Target, 5-carboxymethyl-2-hydroxymuconate Delta-isomerase: MAHLTLEYSANLRDTGEFKQLCHDLAASLLSQKVYPIGGVRVRALPCEDYCVADGSLADAGFVHGTLKIGAGRSDAVKQKTLDDLFSVMKNHFATQFSKQGLALSLELYEFSEAGALKHNNLHTLFKKD
Starting binder, an 83-residue minibinder: SPNIPLTPAQEAKLRELAARYFRIIANEYGDDVKRVSFKDFFVDVKNAAASDVVAELKIGNPEGVEALFERFARENWDRHMAQ

The two are predicted to dock like this:
């Protein structure tokens, strides 16, 4: 499983192009070849109520990514995953980063084997004949 | 293409990686593992393990050991499907 959740300040809703960002992040995960296609899901959630720092900077925003994957991959594989995903995030927001206060961050968590249940037909639907 | 020769230590490492990455991918699939072929499942195991195989065996690329890696993954598959 590879679940990526973006939490973003709602002031970015109209300018952030989050539908495209979700597609680009999913493509990045798939291009890494280490995550089965049927387990990849990306979503973006607006934070309607938020405060950046002390609240004094007008039009400041954030995008925070949380990646949750199955446990057991090496640190090198996990670091490459984060580096590749974060490059997509930075590139996507490069223009807005130059125009406003913007914080981008990304973190990774691992599911334990005992801590997750899965019932999923996507693994078969994305396999070739 | 033929497998490259491995030392006993490299072969033991490859067997460990096959078991490790078999378990990672089998857990990823959950109960869906019963609805896929080994051939399709192994593509995901092979791809997930490739960089660690190269690094831990200290070889140039994973293709030289793919047939042996597949045999070790098949052993894990047969054991898992027998449960």
């Amino acid at each position: 499983m590879a679940h990526l959740t973006l939490e973003y300040s709602a002031n970015l809703r109209d300018t952030g192009e989050f539908k495209q960002l979700c597609h680009d992040l999913a493509a990045s995960l798939l291009s890494q070849k280490v995550y089965p296609i049927g387990g990849v899901r990306v979503r973006a959630l607006p934070c309607e109520d938020y405060c950046v720092a002390d609240g004094s900077l007008a039009d400041a925003g954030f995008v925070h990514g949380t990646l949750k994957i199955g446990a057991g991959r090496s640190d090198a594989v996990k670091q490459k995953t984060l580096d590749d995903l974060f490059s997509v995030m930075k590139n996507h927001f490069a223009t807005q980063f130059s125009k406003q206060g913007l914080a981008l961050s990304l973190e990774l968590y691992e599911f334990s084997e005992a801590g997750a249940l899965k019932h999923n037909n996507l693994h078969t639907l994305f396999k070739k004949d | 293409s033929p497998n490259i020769p491995l030392t006993p230590a490299q072969e033991a490492k490859l067997r460990e990686l096959a078991a490790r990455y078999f378990r990672i991918i089998a857990n990823e699939y959950g109960d869906d593992v019963k609805r896929v072929s080994f051939k399709d499942f192994f593509v995901d195991v092979k791809n997930a393990a490739a960089s660690d195989v190269v690094a831990e065996l200290k070889i140039g690329n994973p293709e030289g050991v793919e047939a042996l890696f597949e045999r070790f993954a098949r052993e894990n598959w047969d054991r898992h499907m027998a449960q």

The binder meets the target with three helices. Helix 1 crosses the target's G72 and R73, then runs past M1, E113 and K118 to P36 and H123. Helix 2 and the loop after it face N120, H123 and T124. Helix 3 lies along K33, V34, P36 and K127. The target surface mixes charges (R73, K118 and K127 positive, E113 negative) with small or greasy patches.

All the structures are modelled, and each effect on binding is computed from how a structure prediction model rates the interface; nothing here is measured.

### Trial 1: Y21→W/S51→E

What if Y21, on helix 1, becomes a larger aromatic, while S51, on helix 3, gains a negative charge?

This mutant is predicted to bind about as tightly as the starting design, which remains the incumbent. Y21 only grazes the target's G72, R73, S74 and V77; W21 rests against V34 and R73. S51 has just a faint touch on V77, and E51 has no steady contact. Elsewhere, D52 loses its H-bond to target S74, which may offset the tryptophan's gain.

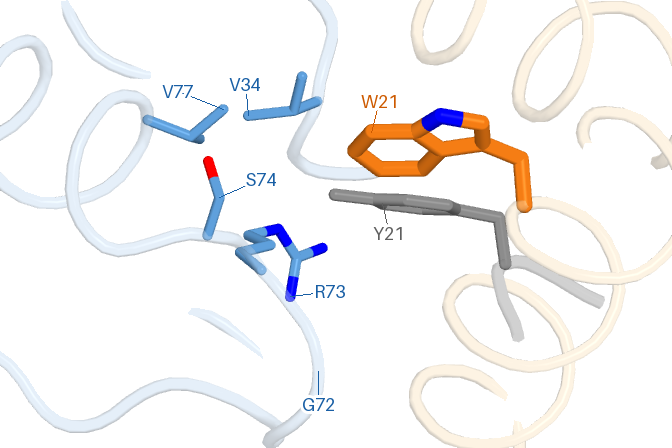
Y21→W near target residues V34, G72, R73, S74 and V77, with the old side chain gray, the new one orange and the target blue. Each close-up shows one of several predicted models, with close polar atoms joined by dashes; the discussion ignores those that don't recur across predictions.

### Trial 2: N27→E/Y29→W

Two helix 1 positions change together: N27 faces target E113 and K118, and Y29 faces P36, H123 and K127. Does a charge plus a bigger ring help?

Computed binding stays level, and the incumbent stands. E27 forms a salt bridge with target K118 but sits near E113, which is also negative, so attraction and repulsion may cancel. W29 keeps H123 and reaches T124, but gives up P36 and the H-bond to K127.

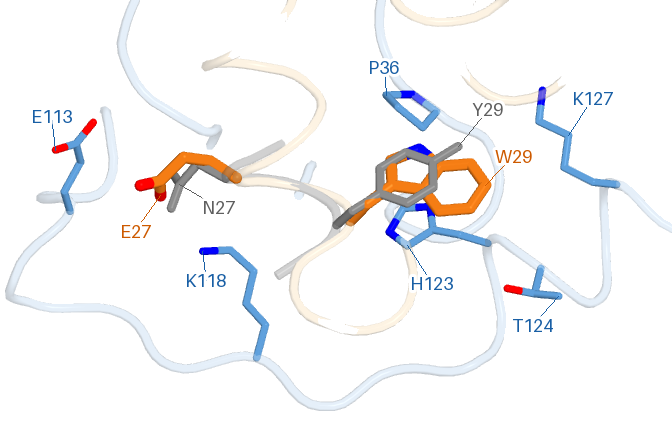
N27→E and Y29→W beside target residues P36, E113, K118, H123, T124 and K127.

### Trial 3: I24→A/E28→D

How does helix 1 fare with two shorter side chains, one greasy and one acidic?

The mutant is predicted to bind more tightly, and it becomes the incumbent. A24 still lies against target G72, though no longer against R73. D28 keeps its salt bridge with R73 and its H-bond to the backbone of M1, and adds P36. Nearby, R20 and Y21 gain H-bonds to the backbones of G72 and S74. A smaller residue 24 may allow a closer fit, but the two changes are not separated.

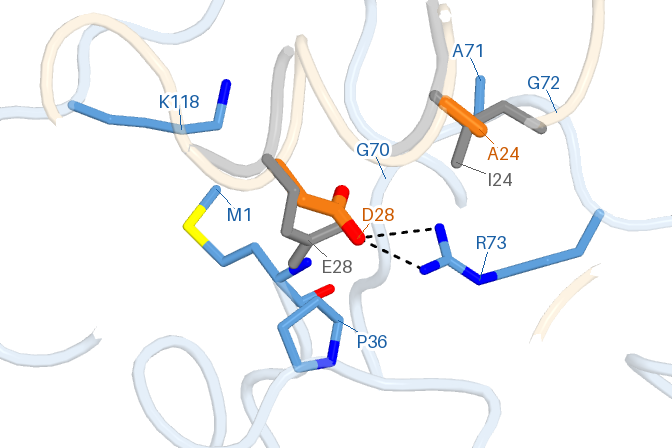
I24→A and E28→D near target residues M1, P36, G72 and R73.

### Trial 4: R35→Y

R35, on helix 2, H-bonds to the backbone of target N120. Can an uncharged aromatic take its place?

Predicted binding is essentially unchanged, so the incumbent stays. Y35 loses that H-bond and only skims T124. The arginine's contact seems to matter little here.

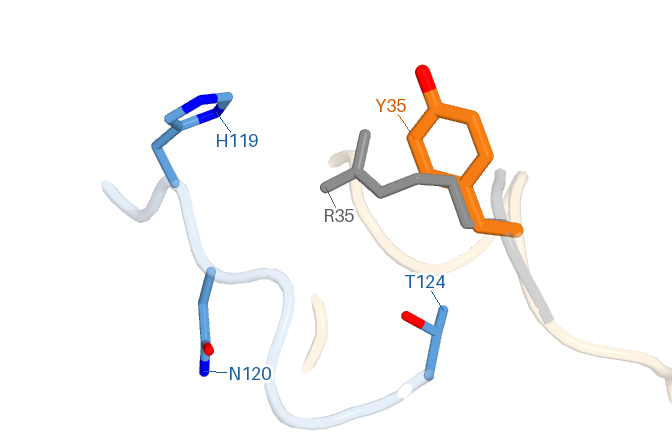
R35→Y near target residues H119, N120 and T124.

### Trial 5: D32→Q/N47→W

On helix 2, D32 touches the target's N121 and H123; on helix 3, N47 lies against K33. What do a neutral amide and a large aromatic do there?

The mutant is predicted to match the incumbent, which is kept. Q32 leaves H123, including an H-bond to its backbone, and settles on N120. W47 still covers K33, but R35 loses its H-bond to N120. The extra bulk at 47 reaches no new target residue, which fits the flat result.

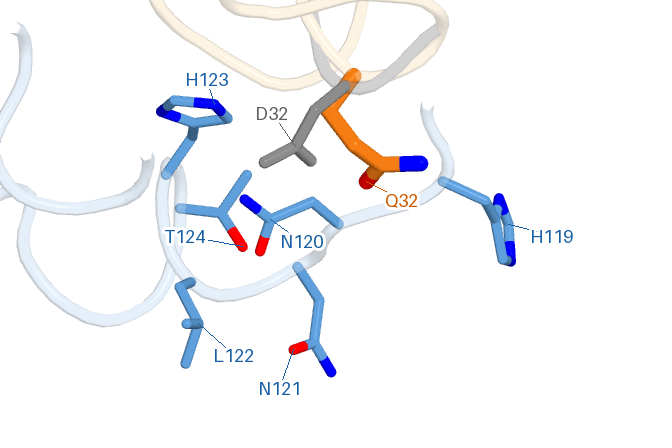
D32→Q near target residues N120, N121, H123 and T124.

### Trial 6: R23→K/D52→E

Both changes keep the charge: R23 sits on helix 1 near target E113, and D52 on helix 3 H-bonds to S74. Is the same charge enough?

This mutant is predicted to bind more weakly, and the incumbent holds. K23 actually gains a salt bridge with E113, where R23 made only slight contact. E52, however, loses the H-bond to S74, and R20 and Y21 lose theirs to the backbones of G72 and S74. Those losses probably outweigh the gain.

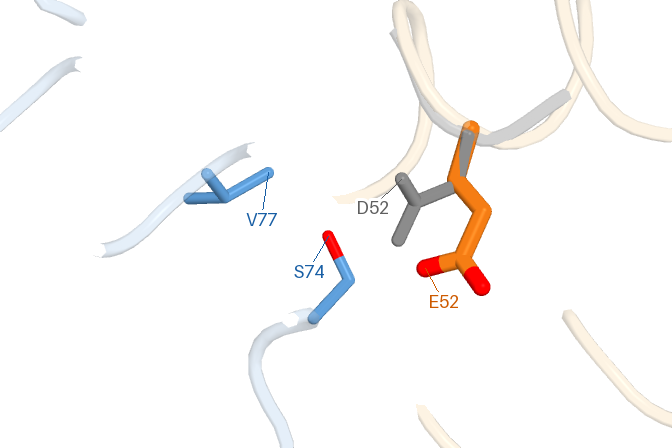
D52→E near target residues S74 and V77.

### Trial 7: I25→D/D40→N

I25, on helix 1, covers target P36, and D40, on helix 3, lies against K127. What if the first becomes charged and the second neutral?

The pair is predicted to destabilize the complex severely, so neither change is kept. The modelled interface is too uncertain to assign contacts to either new residue. A charge is a likely poor match for P36, though the trial cannot say which change does the damage.

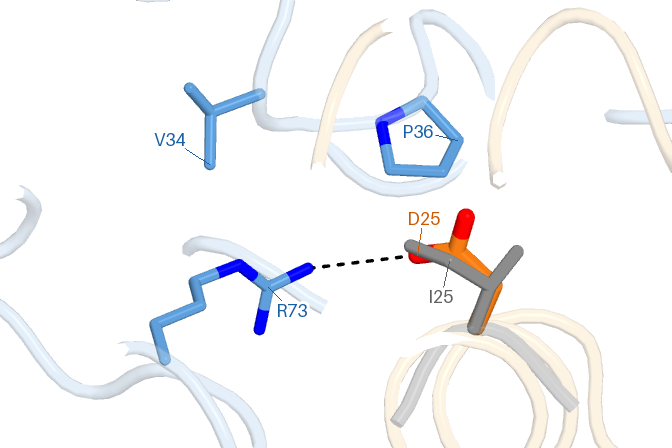
I25→D near target residues V34, P36 and R73.

### Trial 8: N27→L/D40→Y

Here N27, on helix 1 by target E113 and K118, turns greasy, and D40, by K127, turns aromatic. Does added bulk pay?

Computed binding drops sharply, and the incumbent remains. Again the model settles on no dependable interface, so there are no contacts to explain the fall. D40 changes in both this mutant and the last, but never alone.

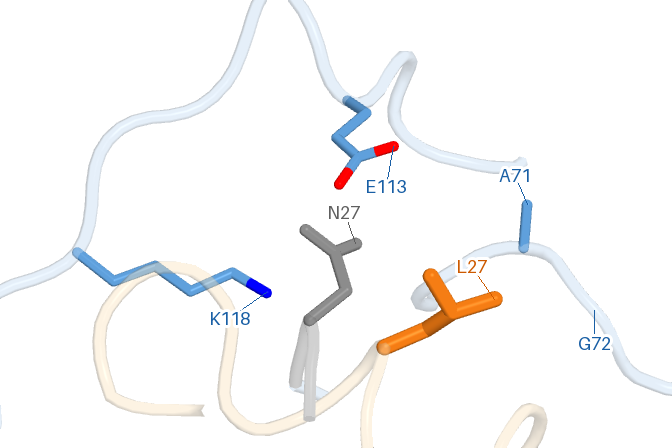
N27→L near target residues A71, G72, E113 and K118.

### Trial 9: P5→E

P5 lies in a loop near the binder's start, without steady target contact. Does a negative charge there matter?

The mutant is predicted to bind as well as the incumbent, which stays. E5 finds no steady contact either, so the position appears to lie outside the interface.

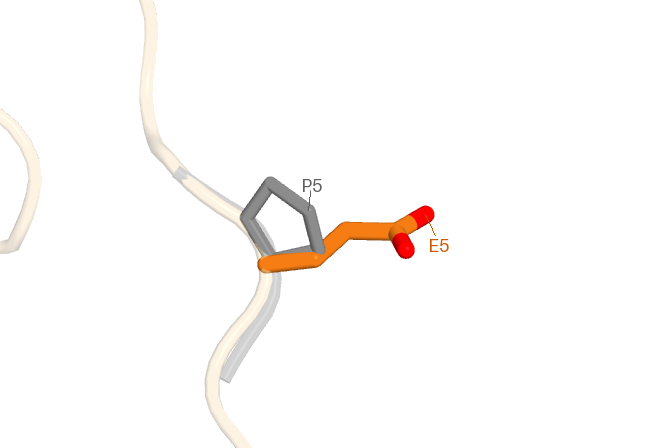
P5→E, with no target residue close enough to be drawn.

### Trial 10: A24→T/D28→N

On helix 1, A24 touches target G72, while D28 pairs with R73 and H-bonds to the backbone of M1. What if 24 grows slightly and 28 loses its charge?

The change is predicted to weaken binding drastically, and the incumbent is retained. No reliable contacts can be read for T24 or N28. Asparagine cannot form the salt bridge with R73, a plausible part of the loss, but T24 may contribute too.

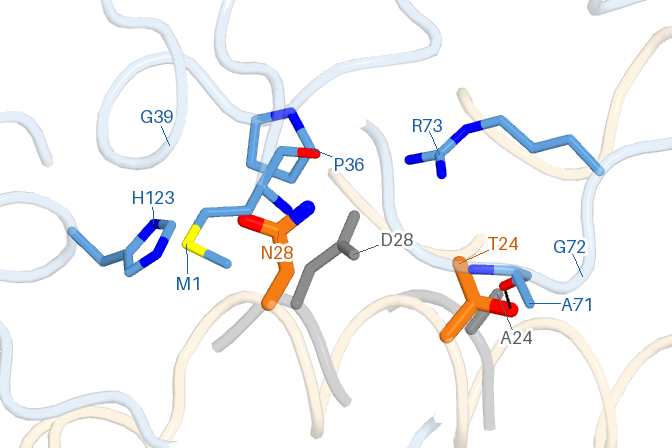
A24→T and D28→N near target residues M1, P36, G72, R73 and H123.

### Trial 11: D32→S/N47→M

What happens when D32 shrinks to a small polar residue and N47, over target K33, becomes a flexible greasy one?

Computed binding neither rises nor falls appreciably, so the incumbent continues. S32 H-bonds to the backbone of N120 and still touches H123, while M47 rests on K33 as N47 does. Both sites seem tolerant in this pairing.

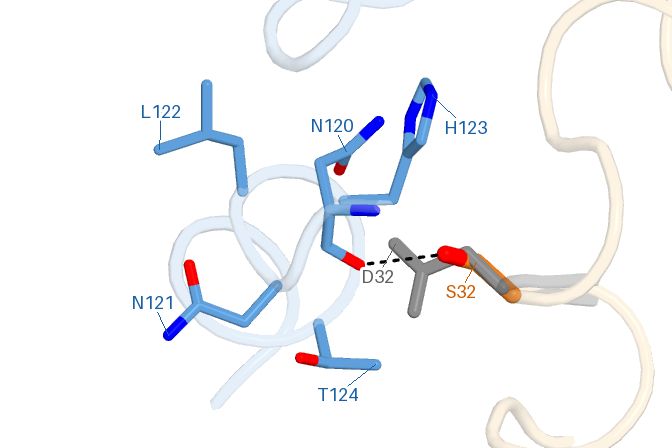
D32→S near target residues N120, N121, H123 and T124.

### Trial 12: N27→W

Position 27 changes alone this time, from asparagine to the largest aromatic. Is there room?

The mutant is predicted to bind more tightly and becomes the incumbent. W27 spreads over the target's M1, G70, F111, E113, A116 and K118, where N27 touched only E113 and K118. The backbone H-bond to K118 survives. The broad aromatic surface likely explains the gain.

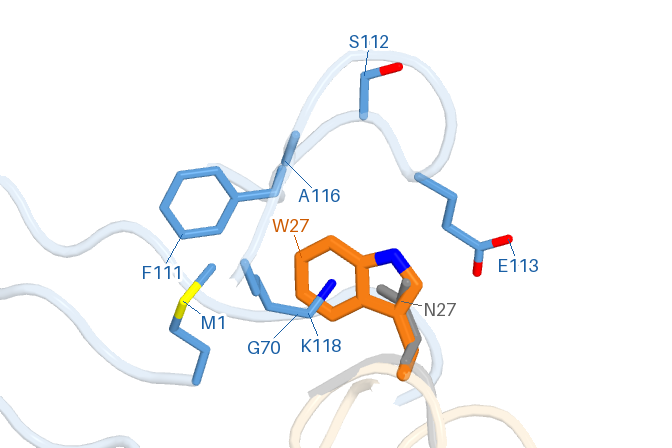
N27→W among target residues M1, G70, F111, E113, A116 and K118.

### Trial 13: D44→S

D44, on helix 3, forms a salt bridge with target K127 and lies against P36. Can a small neutral residue do its job?

Binding is predicted to weaken greatly, and the incumbent stays. S44 touches V34 instead, and the salt bridge is gone. I25 also loses P36, and Y21 loses R73. Losing the negative charge opposite K127 is the likeliest cause.

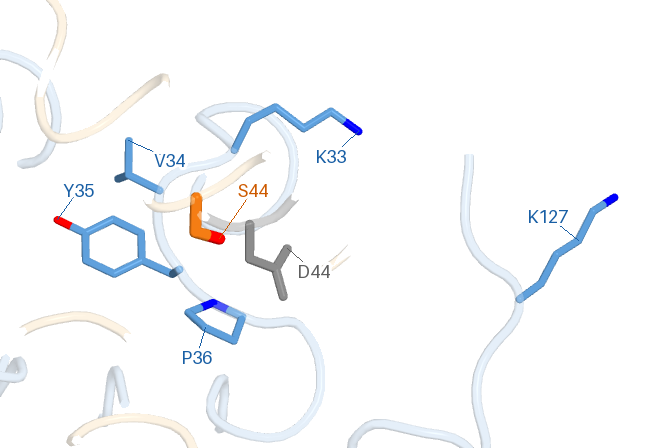
D44→S near target residues V34, P36 and K127.

### Trial 14: I25→M/A48→I

Both positions stay greasy: I25 covers target P36 from helix 1, and A48 touches V34 from helix 3. Does a new shape matter?

The mutant is predicted to bind far more weakly, leaving the incumbent in place. M25 keeps P36, and I48 keeps V34 while adding R73. Y29 loses its H-bond to K127, but the contacts don't account for so large a fall.

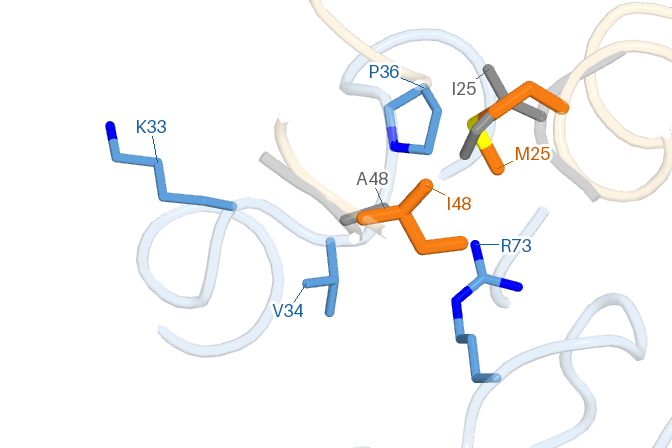
I25→M and A48→I near target residues K33, V34, P36 and R73.

### Trial 15: A24→G/D32→H

What if A24 loses its only side-chain carbon while D32, beside target H123, becomes a histidine?

Computed binding goes down steeply, and the incumbent is unchanged. G24 leaves G72 and barely meets A71 and R73. H32 trades H123 for N121 and an H-bond to the backbone of N120. Lost contact at 24 may contribute, but the two effects cannot be separated.

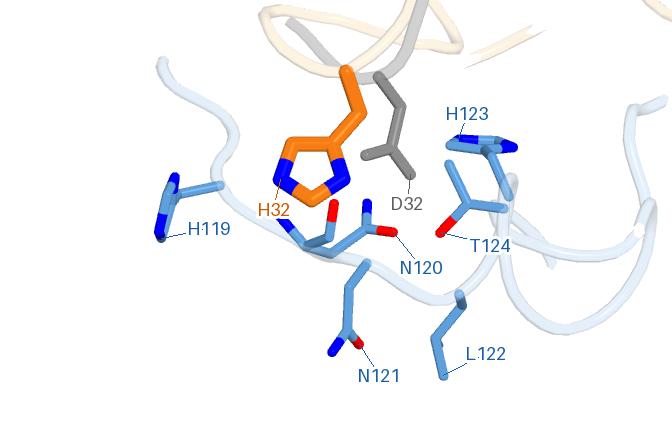
D32→H near target residues N120, N121, H123 and T124.

### Trial 16: R20→N/D32→V

R20, on helix 1, H-bonds to the backbone of target G72 and touches S74. What if it is shortened while D32 turns greasy?

The mutant is predicted to bind more weakly, so the incumbent stands. N20 has no steady contact, while V32 still lies against H123. The shorter side chain's lost reach is a reasonable suspect.

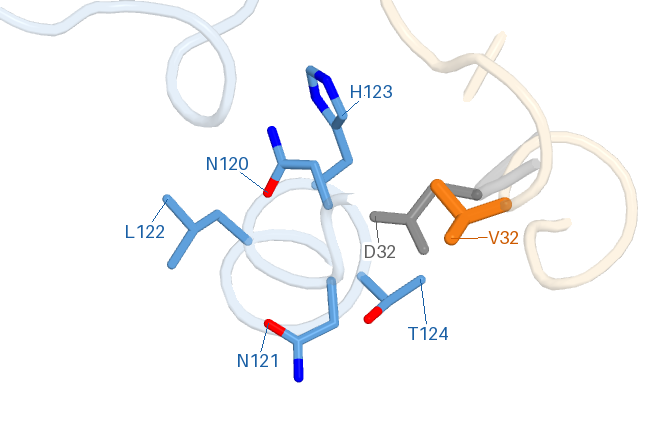
D32→V near target residues N120, N121, H123 and T124.

### Trial 17: A24→E/V36→S

Can A24 take a long, charged side chain while V36, in the loop touching target T124, becomes small and polar?

The pair is predicted to destabilize the complex strongly, and the incumbent remains. E24 touches A71 and G72 but brings its negative charge close to E113. S36 hardly meets T124. Charge repulsion and lost greasy contact could both play a part.

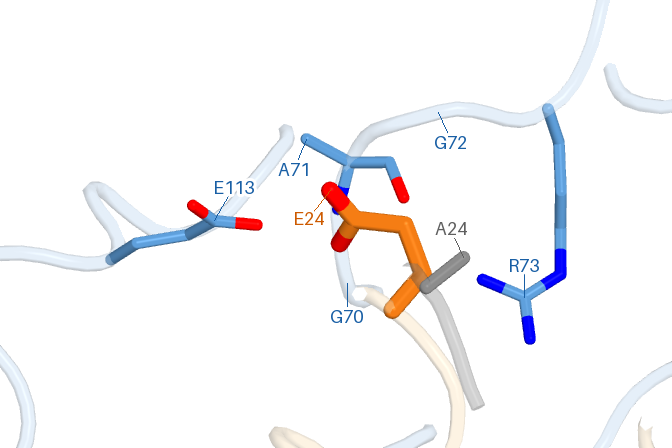
A24→E near target residues G70, A71, G72, R73 and E113.

### Trial 18: D32→N/D40→S

Finally, two acids become neutral: D32, by target H123, and D40, by K127. Does the interface miss their charges?

The mutant is predicted to strengthen binding and becomes the incumbent. N32 keeps H123, adds T124 and H-bonds to the backbone of N120. S40 still touches K127 but loses its backbone H-bond there, as Y29 loses its own H-bond to K127. S37 gains one to D129. The new contacts around N32 may drive the gain, though S40 could share in it.

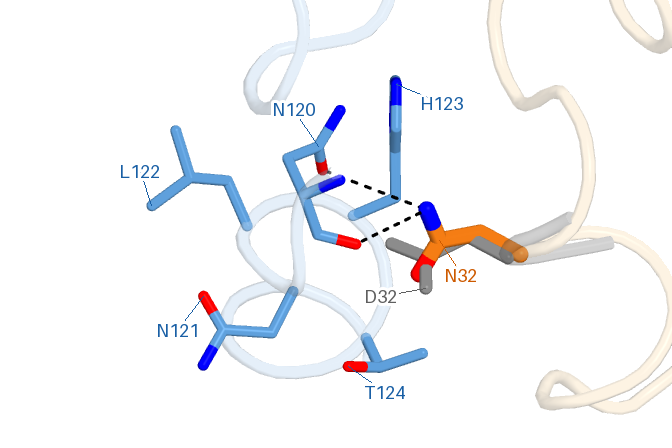
D32→N near target residues N120, N121, H123 and T124.

### What this target wants from a binder

The last incumbent is the best design overall, carrying I24→A, N27→W, E28→D, D32→N and D40→S, and it is predicted to bind far more tightly than the start.

Final binder: SPNIPLTPAQEAKLRELAARYFRAIAWDYGDNVKRVSFKSFFVDVKNAAASDVVAELKIGNPEGVEALFERFARENWDRHMAQ

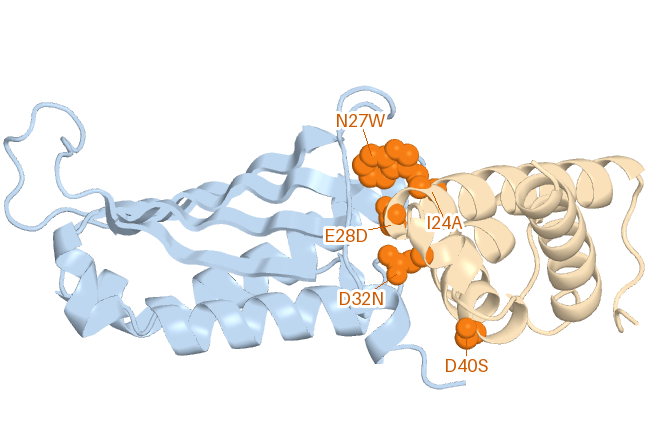
The whole final complex, with the target pale blue, the binder pale orange and the side chains that differ from the start as orange spheres.

The clearest lessons come from changes made alone. The predictions favor a broad aromatic at 27, where W27 covers the patch from M1 to K118, and an acid at 44, opposite K127.

Other lessons rest on paired changes. Position 24 seems to want a small, greasy alanine against G72: the glycine, threonine and glutamate mutants all fall sharply, each with a partner change. An acid at 28 suits R73, with aspartate in the best design. Isoleucine at 25 looks worth keeping over P36, as do R20 near G72 and D52 beside S74.

Position 32 accepts several polar residues, with asparagine in the best design. Position 40 is harder to read: serine appears in a gain, asparagine and tyrosine in steep losses, always with a partner. Positions 35 and 47 tolerate change, and 5 seems to lie outside the interface.

What the predictions advise against is removing the acid facing K127, placing a negative charge near E113, or crowding the tight spot by G72.